Q: What is the target, and where does the binder sit?

A: The target is an XRE family transcriptional regulator from Bifidobacteriaceae, or possibly one domain of it. A 78-residue helical minibinder covers a site made of hydrophobic side chains, exposed backbone and flanking charges. All structures and binding outcomes here come from computation, and none from measurement.

Q: Here is the target sequence: MNINEDEDNKATQWIAARLEQAIQESGMRIKNISEKAKMSETALRSKRRGEIPFGFKDIAILAAVLHKPVEYFIPPMYIAKE

And here is the starting binder: MTPMEKAIRLVAWAERQIARRGLTSVRDVYNQAAEAEDRFNAWVRERGIPEPEVAPARPELTIALLTILAEAQRRRAQ

This is the structural model for those sequences.
């Protein structure tokens, strides 16, 4: 059983869930988010569903558009140690 | 050099640039982190590395660069 492969997928899925929550909290229409982030609605849908990994610039731009600090999107398992 | 090793080196490079140049603003830190991502993607493209080989490095690169930017945002909020 290869549990390390699930860790990468978990990060992408966690970020996708936070993106969906931020969109809902923003009250913005998807078209407006797409236009402000300069991201096609197709690409945005794929990221919301966790189908493709997020890039750094993608998250930074979406965070700015949705009025969230980038820390909002950092998975908590990456804070581990101690 | 593997994609994971390249990603680690570019994160370290960005951190050194931020420290050496004394970058403190969120905008300047973002620009440095974004350059690291651009260099990673260019390196992948130039070498024709297949996506399955690159894919494990992408979340690691992204999260490390987000962590750098998050620190800058936290300092601004103090």
């Amino acid at each position: 059983m290869n549990i390390n492969e699930d860790e990468d997928n978990k990060a992408t899925q966690w970020i996708a869930a936070r993106l969906e929550q931020a969109i809902q909290e923003s009250g913005m229409r998807i078209k407006n988010i797409s236009e402000k982030a300069k991201m096609s609605e197709t690409a945005l849908r794929s990221k919301r569903r966790g189908e493709i990994p997020f890039g750094f610039k993608d998250i930074a731009i979406l965070a700015a558009v949705l009025h969230k600090p980038v820390e909002y999107f950092i998975p908590p398992m990456y804070i581990a140690k101690e | 050099m593997t994609p994971m090793e390249k990603a680690i080196r570019l994160v370290a490079w960005a951190e050194r640039q931020i420290a050496r140049r004394g970058l403190t603003s969120v905008r300047d830190v973002y620009n440095q982190a974004a350059e690291a991502e651009d260099r990673f993607n260019a390196w992948v493209r130039e070498r024709g590395i297949p996506e399955p080989e690159v894919a494990p490095a992408r979340p690691e690169l992204t999260i490390a660069l987000l962590t750098i930017l998050a620190e800058a945002q936290r300092r601004r909020a103090q």

How do they meet?

A: The binder's Tyr30 and Ala33 in helix 2, and Leu65, Leu66 and Leu69 in helix 3, surround target Phe56. Binder Glu37, Thr62 and Gln73 hydrogen-bond to the target's backbone, while Asp38 and Arg74 pair with target Lys57 and Glu71, respectively. Each mutant is made from the best binder so far, the template, and compared with it.

Q: What do D38K and Q73N do?

A: The mutant ranks far worse. Binder Asp38's salt bridge to target Lys57 disappears, as does Gln73's hydrogen bond to the backbone of target Val70, and neither replacement finds a lasting contact. Lysine probably repels its former partner, and asparagine may be too short to reach.

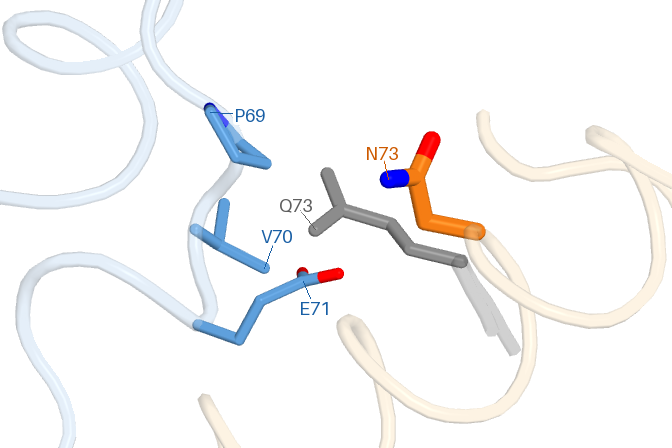
Q73N is shown near target Pro69, Val70 and Glu71, with the old side chain gray, the new one orange and target residues blue. Dashes in these pictures mark polar contacts in a single prediction; the text follows the consensus of the predictions, so the two can differ.

Q: What about A33L with E60D?

A: Predicted binding is about the same, so the template stays. Leucine rests against target Phe56 as alanine does. In helix 3, aspartate preserves the hydrogen bond to target Tyr78, though it lies near the like charge of target Asp8.

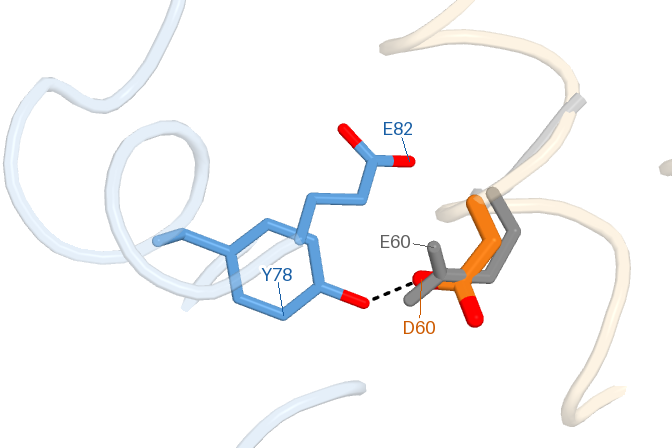
E60D is shown with target Tyr78 and Glu82.

Q: And L65W with A70Y?

A: The calculation strongly disfavors them. In the template, Leu65 touches target Phe56 and Ala70 touches target Glu71, but the mutant cannot be placed reliably. Two large rings may crowd this face of helix 3.

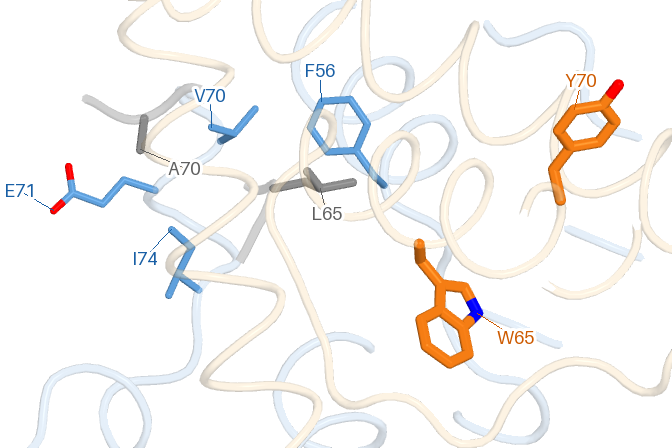
A70Y and L65W are overlaid on the template's pose beside target Phe56, Val70, Glu71 and Ile74.

Q: How do I63Q and L69P fare?

A: Predicted binding is far weaker, and the binder shifts. Its position 63 trades target Pro75 for Asp8 while keeping Tyr78; its position 69 trades target Val70 for Ile74 while keeping Phe56. Proline cannot donate a backbone hydrogen bond, so it may distort helix 3.

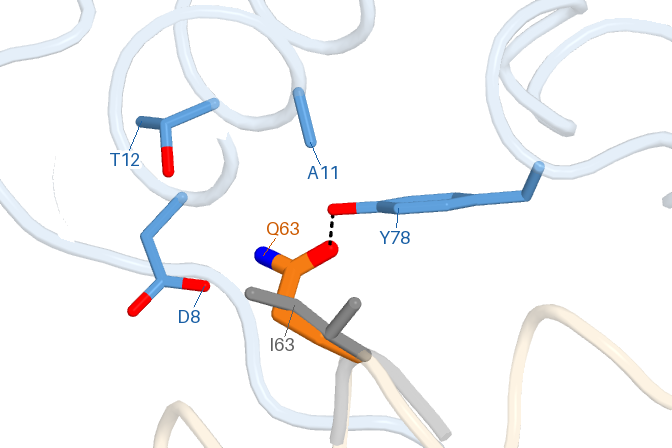
I63Q is shown near target Asp8, Ala11, Thr12 and Tyr78, with the template overlaid on the mutant's pose.

Q: What happens with D38E and T62Q?

A: This mutant ranks worse. Binder Glu38 retains the salt bridge to target Lys57. Glutamine lies against target Phe54 and Gly55 but lacks threonine's hydrogen bonds to the backbone of target Phe54 and Phe56, which may need a short side chain.

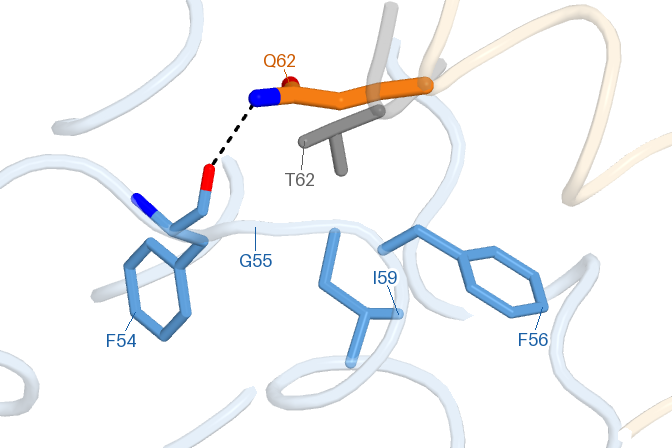
T62Q is shown with target Phe54, Gly55, Phe56 and Ile59.

Q: And D38T with L65Q?

A: It is a much poorer predicted binder, with no dependable placement. The changes remove the charge that pairs with target Lys57 and make a neighbor of target Phe56 polar; either could be responsible.

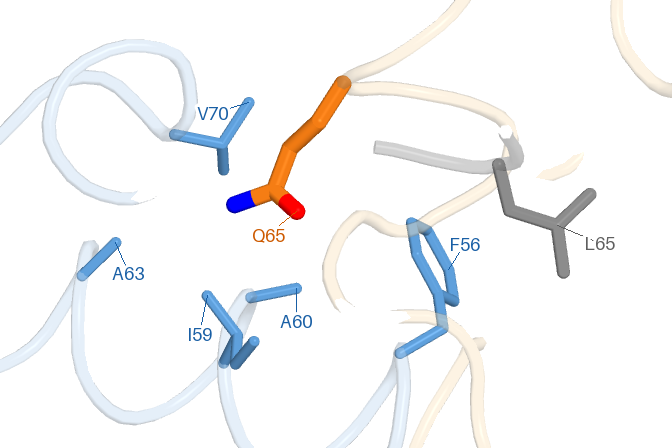
L65Q is overlaid on the template's pose near target Phe56, Ile59, Ala60 and Val70.

Q: What if D38E accompanies E60V?

A: The ranking is essentially unchanged, and neither is kept. The salt bridge to target Lys57 survives, and valine touches target Tyr78 without glutamate's hydrogen bond. The longer acid seems tolerated at binder position 38, which points to T62Q as the likelier cause of the earlier loss.

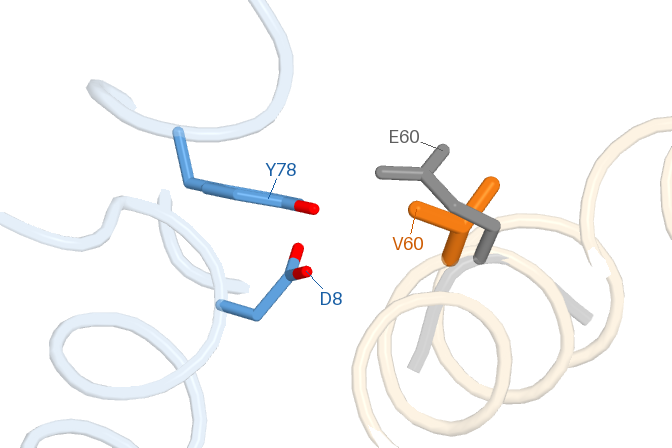
E60V is shown with target Asp8 and Tyr78.

Q: What comes of E37I and L65K?

A: The mutant is predicted to bind far worse, and its position is uncertain. Isoleucine cannot reproduce glutamate's hydrogen bonds to the backbone of target Phe56 and Lys57, while lysine brings a charge into the hydrophobic cluster.

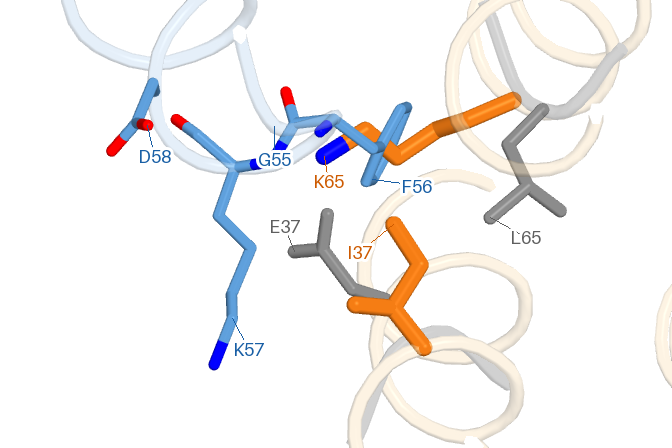
E37I and L65K are overlaid on the template's pose beside target Gly55, Phe56, Lys57 and Asp58.

Q: And E37I with Q73Y?

A: That ranks far worse too, again without a trustworthy arrangement. Both changes replace side chains that hydrogen-bond to the target's backbone, at Phe56 and Lys57 on one side and Val70 on the other. Their effects cannot be separated.

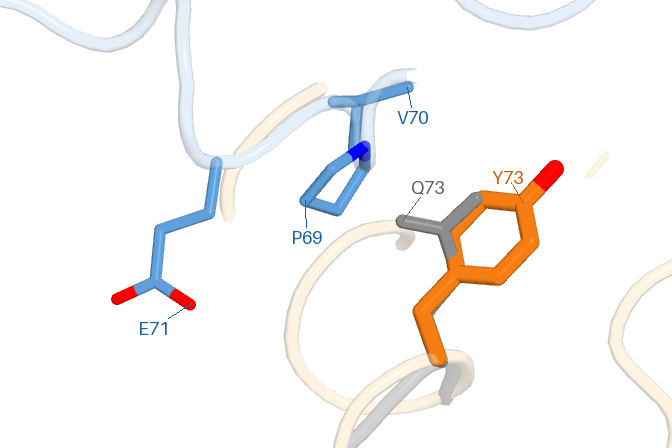
Q73Y is overlaid on the template's pose near target Pro69, Val70 and Glu71.

Q: What do P59T and A70R do?

A: This mutant ranks better and becomes the template. In helix 3, proline only grazes target Tyr78, whereas threonine hydrogen-bonds to target Asp8. Alanine simply touches target Glu71, whereas arginine forms a salt bridge with it and also lies against target Ile74. Each change gives a target acid a partner, so either or both may help.

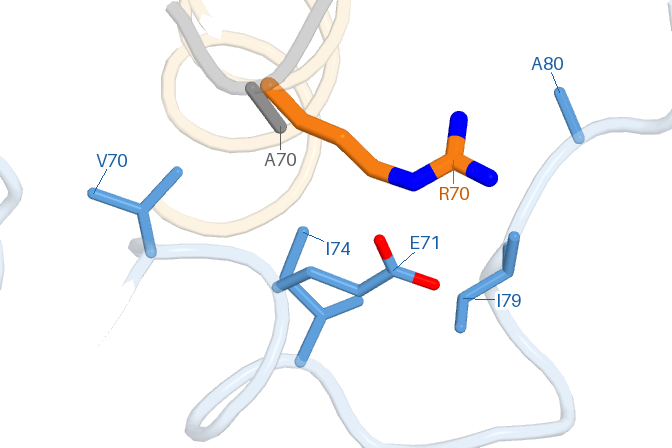
A70R is shown with target Val70, Glu71, Ile74 and Ile79.

Q: How about D38E with L65P?

A: Predicted binding is much weaker, and no reliable complex emerges. Since glutamate can preserve the pairing with target Lys57, suspicion falls on proline, which removes a leucine from beside target Phe56 and may bend helix 3.

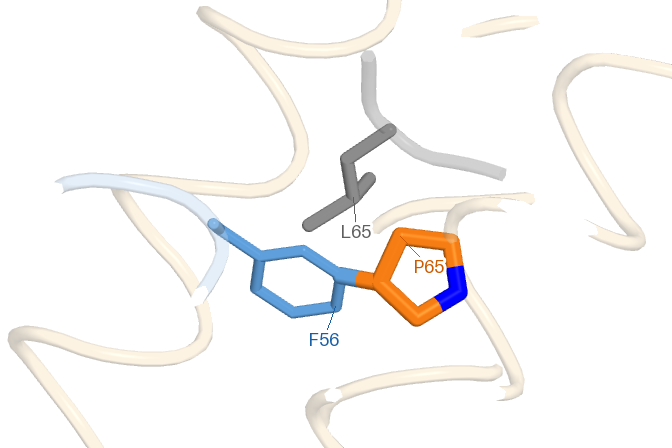
L65P is shown with target Phe56.

Q: And I8H with A55S?

A: The calculation favors them, and both join the template. In helix 1, isoleucine just brushes target Asn2, while histidine hydrogen-bonds to the backbone of target Met1. In helix 3, serine turns alanine's marginal contact with target Asp8 into a hydrogen bond. Together they plausibly secure the target's N-terminal region.

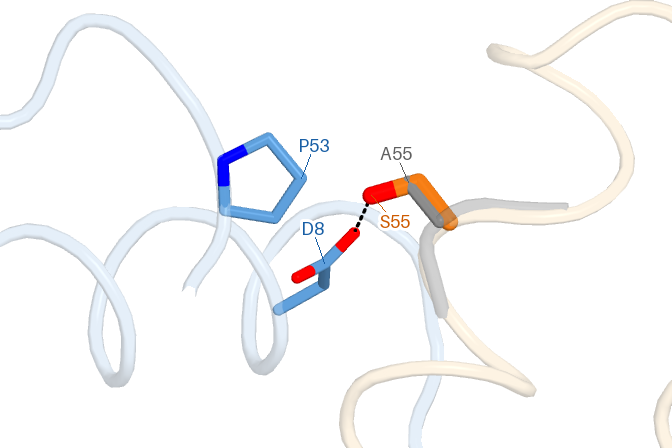
A55S is shown with target Asp8 and Pro53.

Q: What happens with E60F and R74N?

A: The mutant is a poorer predicted binder. In this template, Glu60 contacts target Met1 and Ile3 and hydrogen-bonds to the latter's backbone. Phenylalanine keeps the packing but loses that bond, a possible cause. Binder position 74 hardly reaches target Glu71 with either residue.

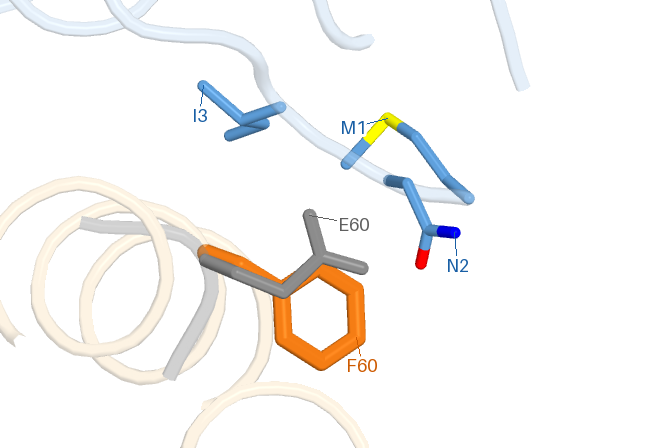
E60F is shown with target Met1, Asn2 and Ile3.

Q: How do L66Y and L69M fare?

A: They rank far worse. Tyrosine keeps leucine's contacts with target Phe56, Ile59, Val70 and Ile74, and adds hydrogen bonds to the backbone of target Phe56 and Ala60. However, methionine loses target Val70, and binder Arg70 no longer packs against target Glu71 and Ile74. The new bonds apparently cannot offset a disturbed fit.

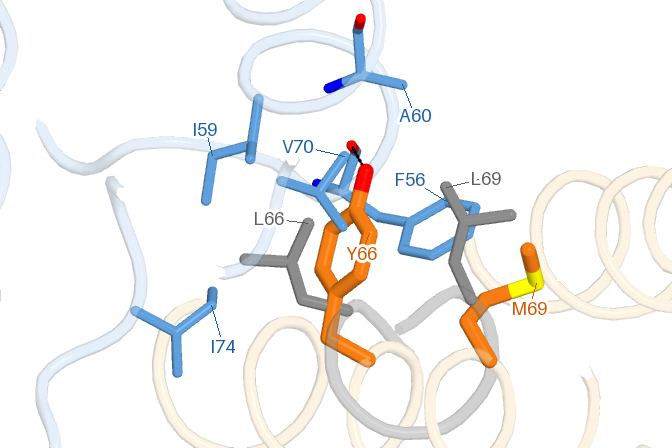
L66Y and L69M are shown with target Phe56, Ile59, Ala60, Val70 and Ile74.

Q: What about E37K with L65A?

A: The pair is heavily disfavored by the calculation, which settles on no clear placement. Lysine cannot accept hydrogen bonds from the backbone of target Phe56 and Lys57 as glutamate can, and alanine offers target Phe56 less surface than leucine.

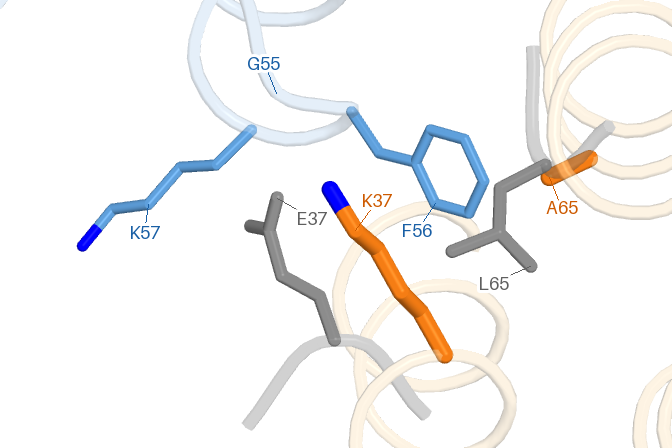
E37K and L65A are shown with target Gly55, Phe56 and Lys57.

Q: And H8L with T59D?

A: This mutant is predicted to bind much worse. Leucine gives up histidine's hydrogen bond to target Met1 and finds no steady partner. Aspartate replaces threonine's hydrogen bond to target Asp8 with a nearby negative charge, which probably repels it.

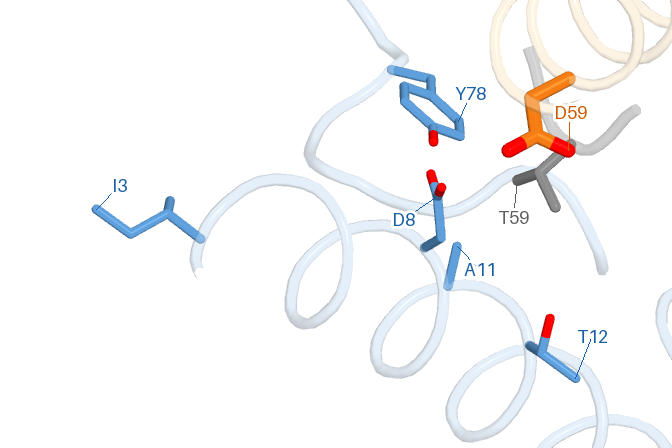
T59D is shown with target Ile3, Asp8, Ala11, Thr12 and Tyr78.

Q: What do E51P and P56Y do?

A: Predicted binding is weaker. In helix 3, position 51 loses its faint contact with target Pro53. Tyrosine keeps proline's contacts with target Asn4 and Asp8 and adds a hydrogen bond to target Glu7. Yet binder His8 and Glu60 lose contacts with target Met1, and binder Met4 with target Asn2, which may outweigh the gain.

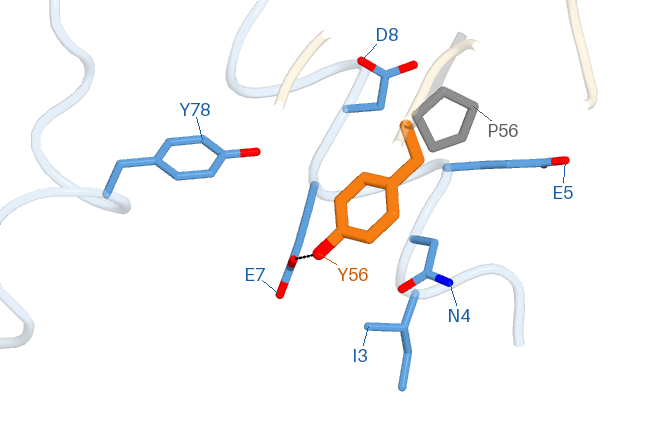
P56Y is shown with target Asn4, Glu5, Glu7 and Asp8.

Q: And Y30D with L66A?

A: The mutant ranks far worse and cannot be positioned with confidence. Binder Tyr30 covers target Phe56, Lys57 and Ala60, and binder Leu66 spans target Phe56, Ile59, Val70 and Ile74. Smaller replacements, one of them charged, probably leave this patch poorly covered.

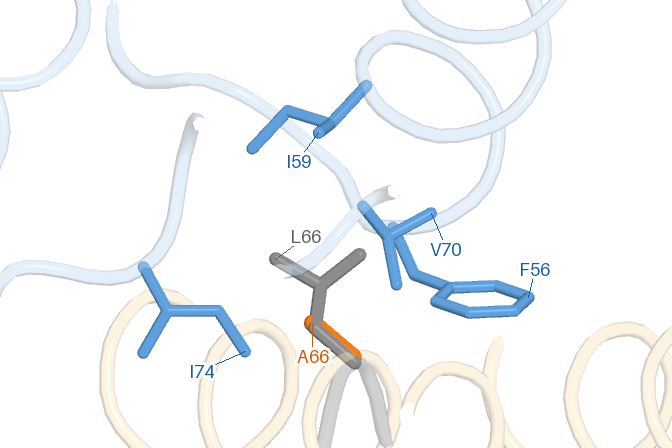
L66A is overlaid on the template's pose beside target Phe56, Ile59, Val70 and Ile74.

Q: Which design ranks best overall?

A: The one carrying I8H, A55S, P59T and A70R, which is predicted to bind far better than the start: MTPMEKAHRLVAWAERQIARRGLTSVRDVYNQAAEAEDRFNAWVRERGIPEPEVSPARTELTIALLTILREAQRRRAQ

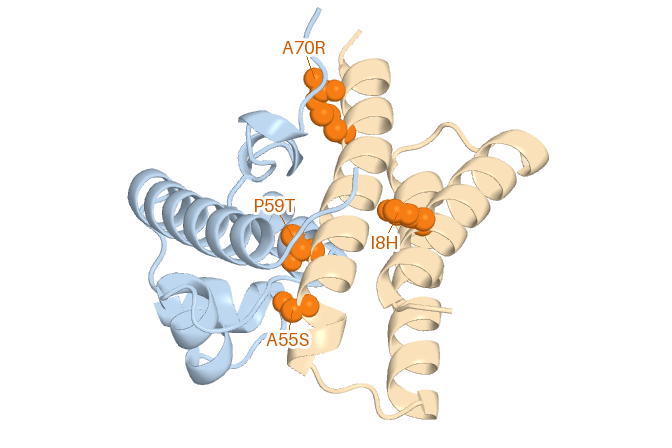
The whole complex shows the target in pale blue, the binder in pale orange and the changed side chains as orange spheres.

Q: What does this target want from a binder?

A: The predictions favor a close hydrophobic fit around target Phe56, supplied by binder Tyr30, Leu65, Leu66 and Leu69. Around it, they favor Glu37, Thr62 and Gln73 on the binder for hydrogen bonds to the target's backbone, and an acid at position 38 facing target Lys57. At the edges, they favor arginine at 70 for target Glu71, small hydroxyl side chains at 55 and 59 for target Asp8, and hydrogen-bonding residues at 8 and 60 for the target's N-terminal backbone.

Because the changes come in pairs, these individual roles are inferences. The predictions disfavor proline within the packing face of helix 3, like charges facing target Asp8 or Lys57, losing the backbone hydrogen bonds, and replacing the central leucines with polar, tiny or bulky aromatic side chains.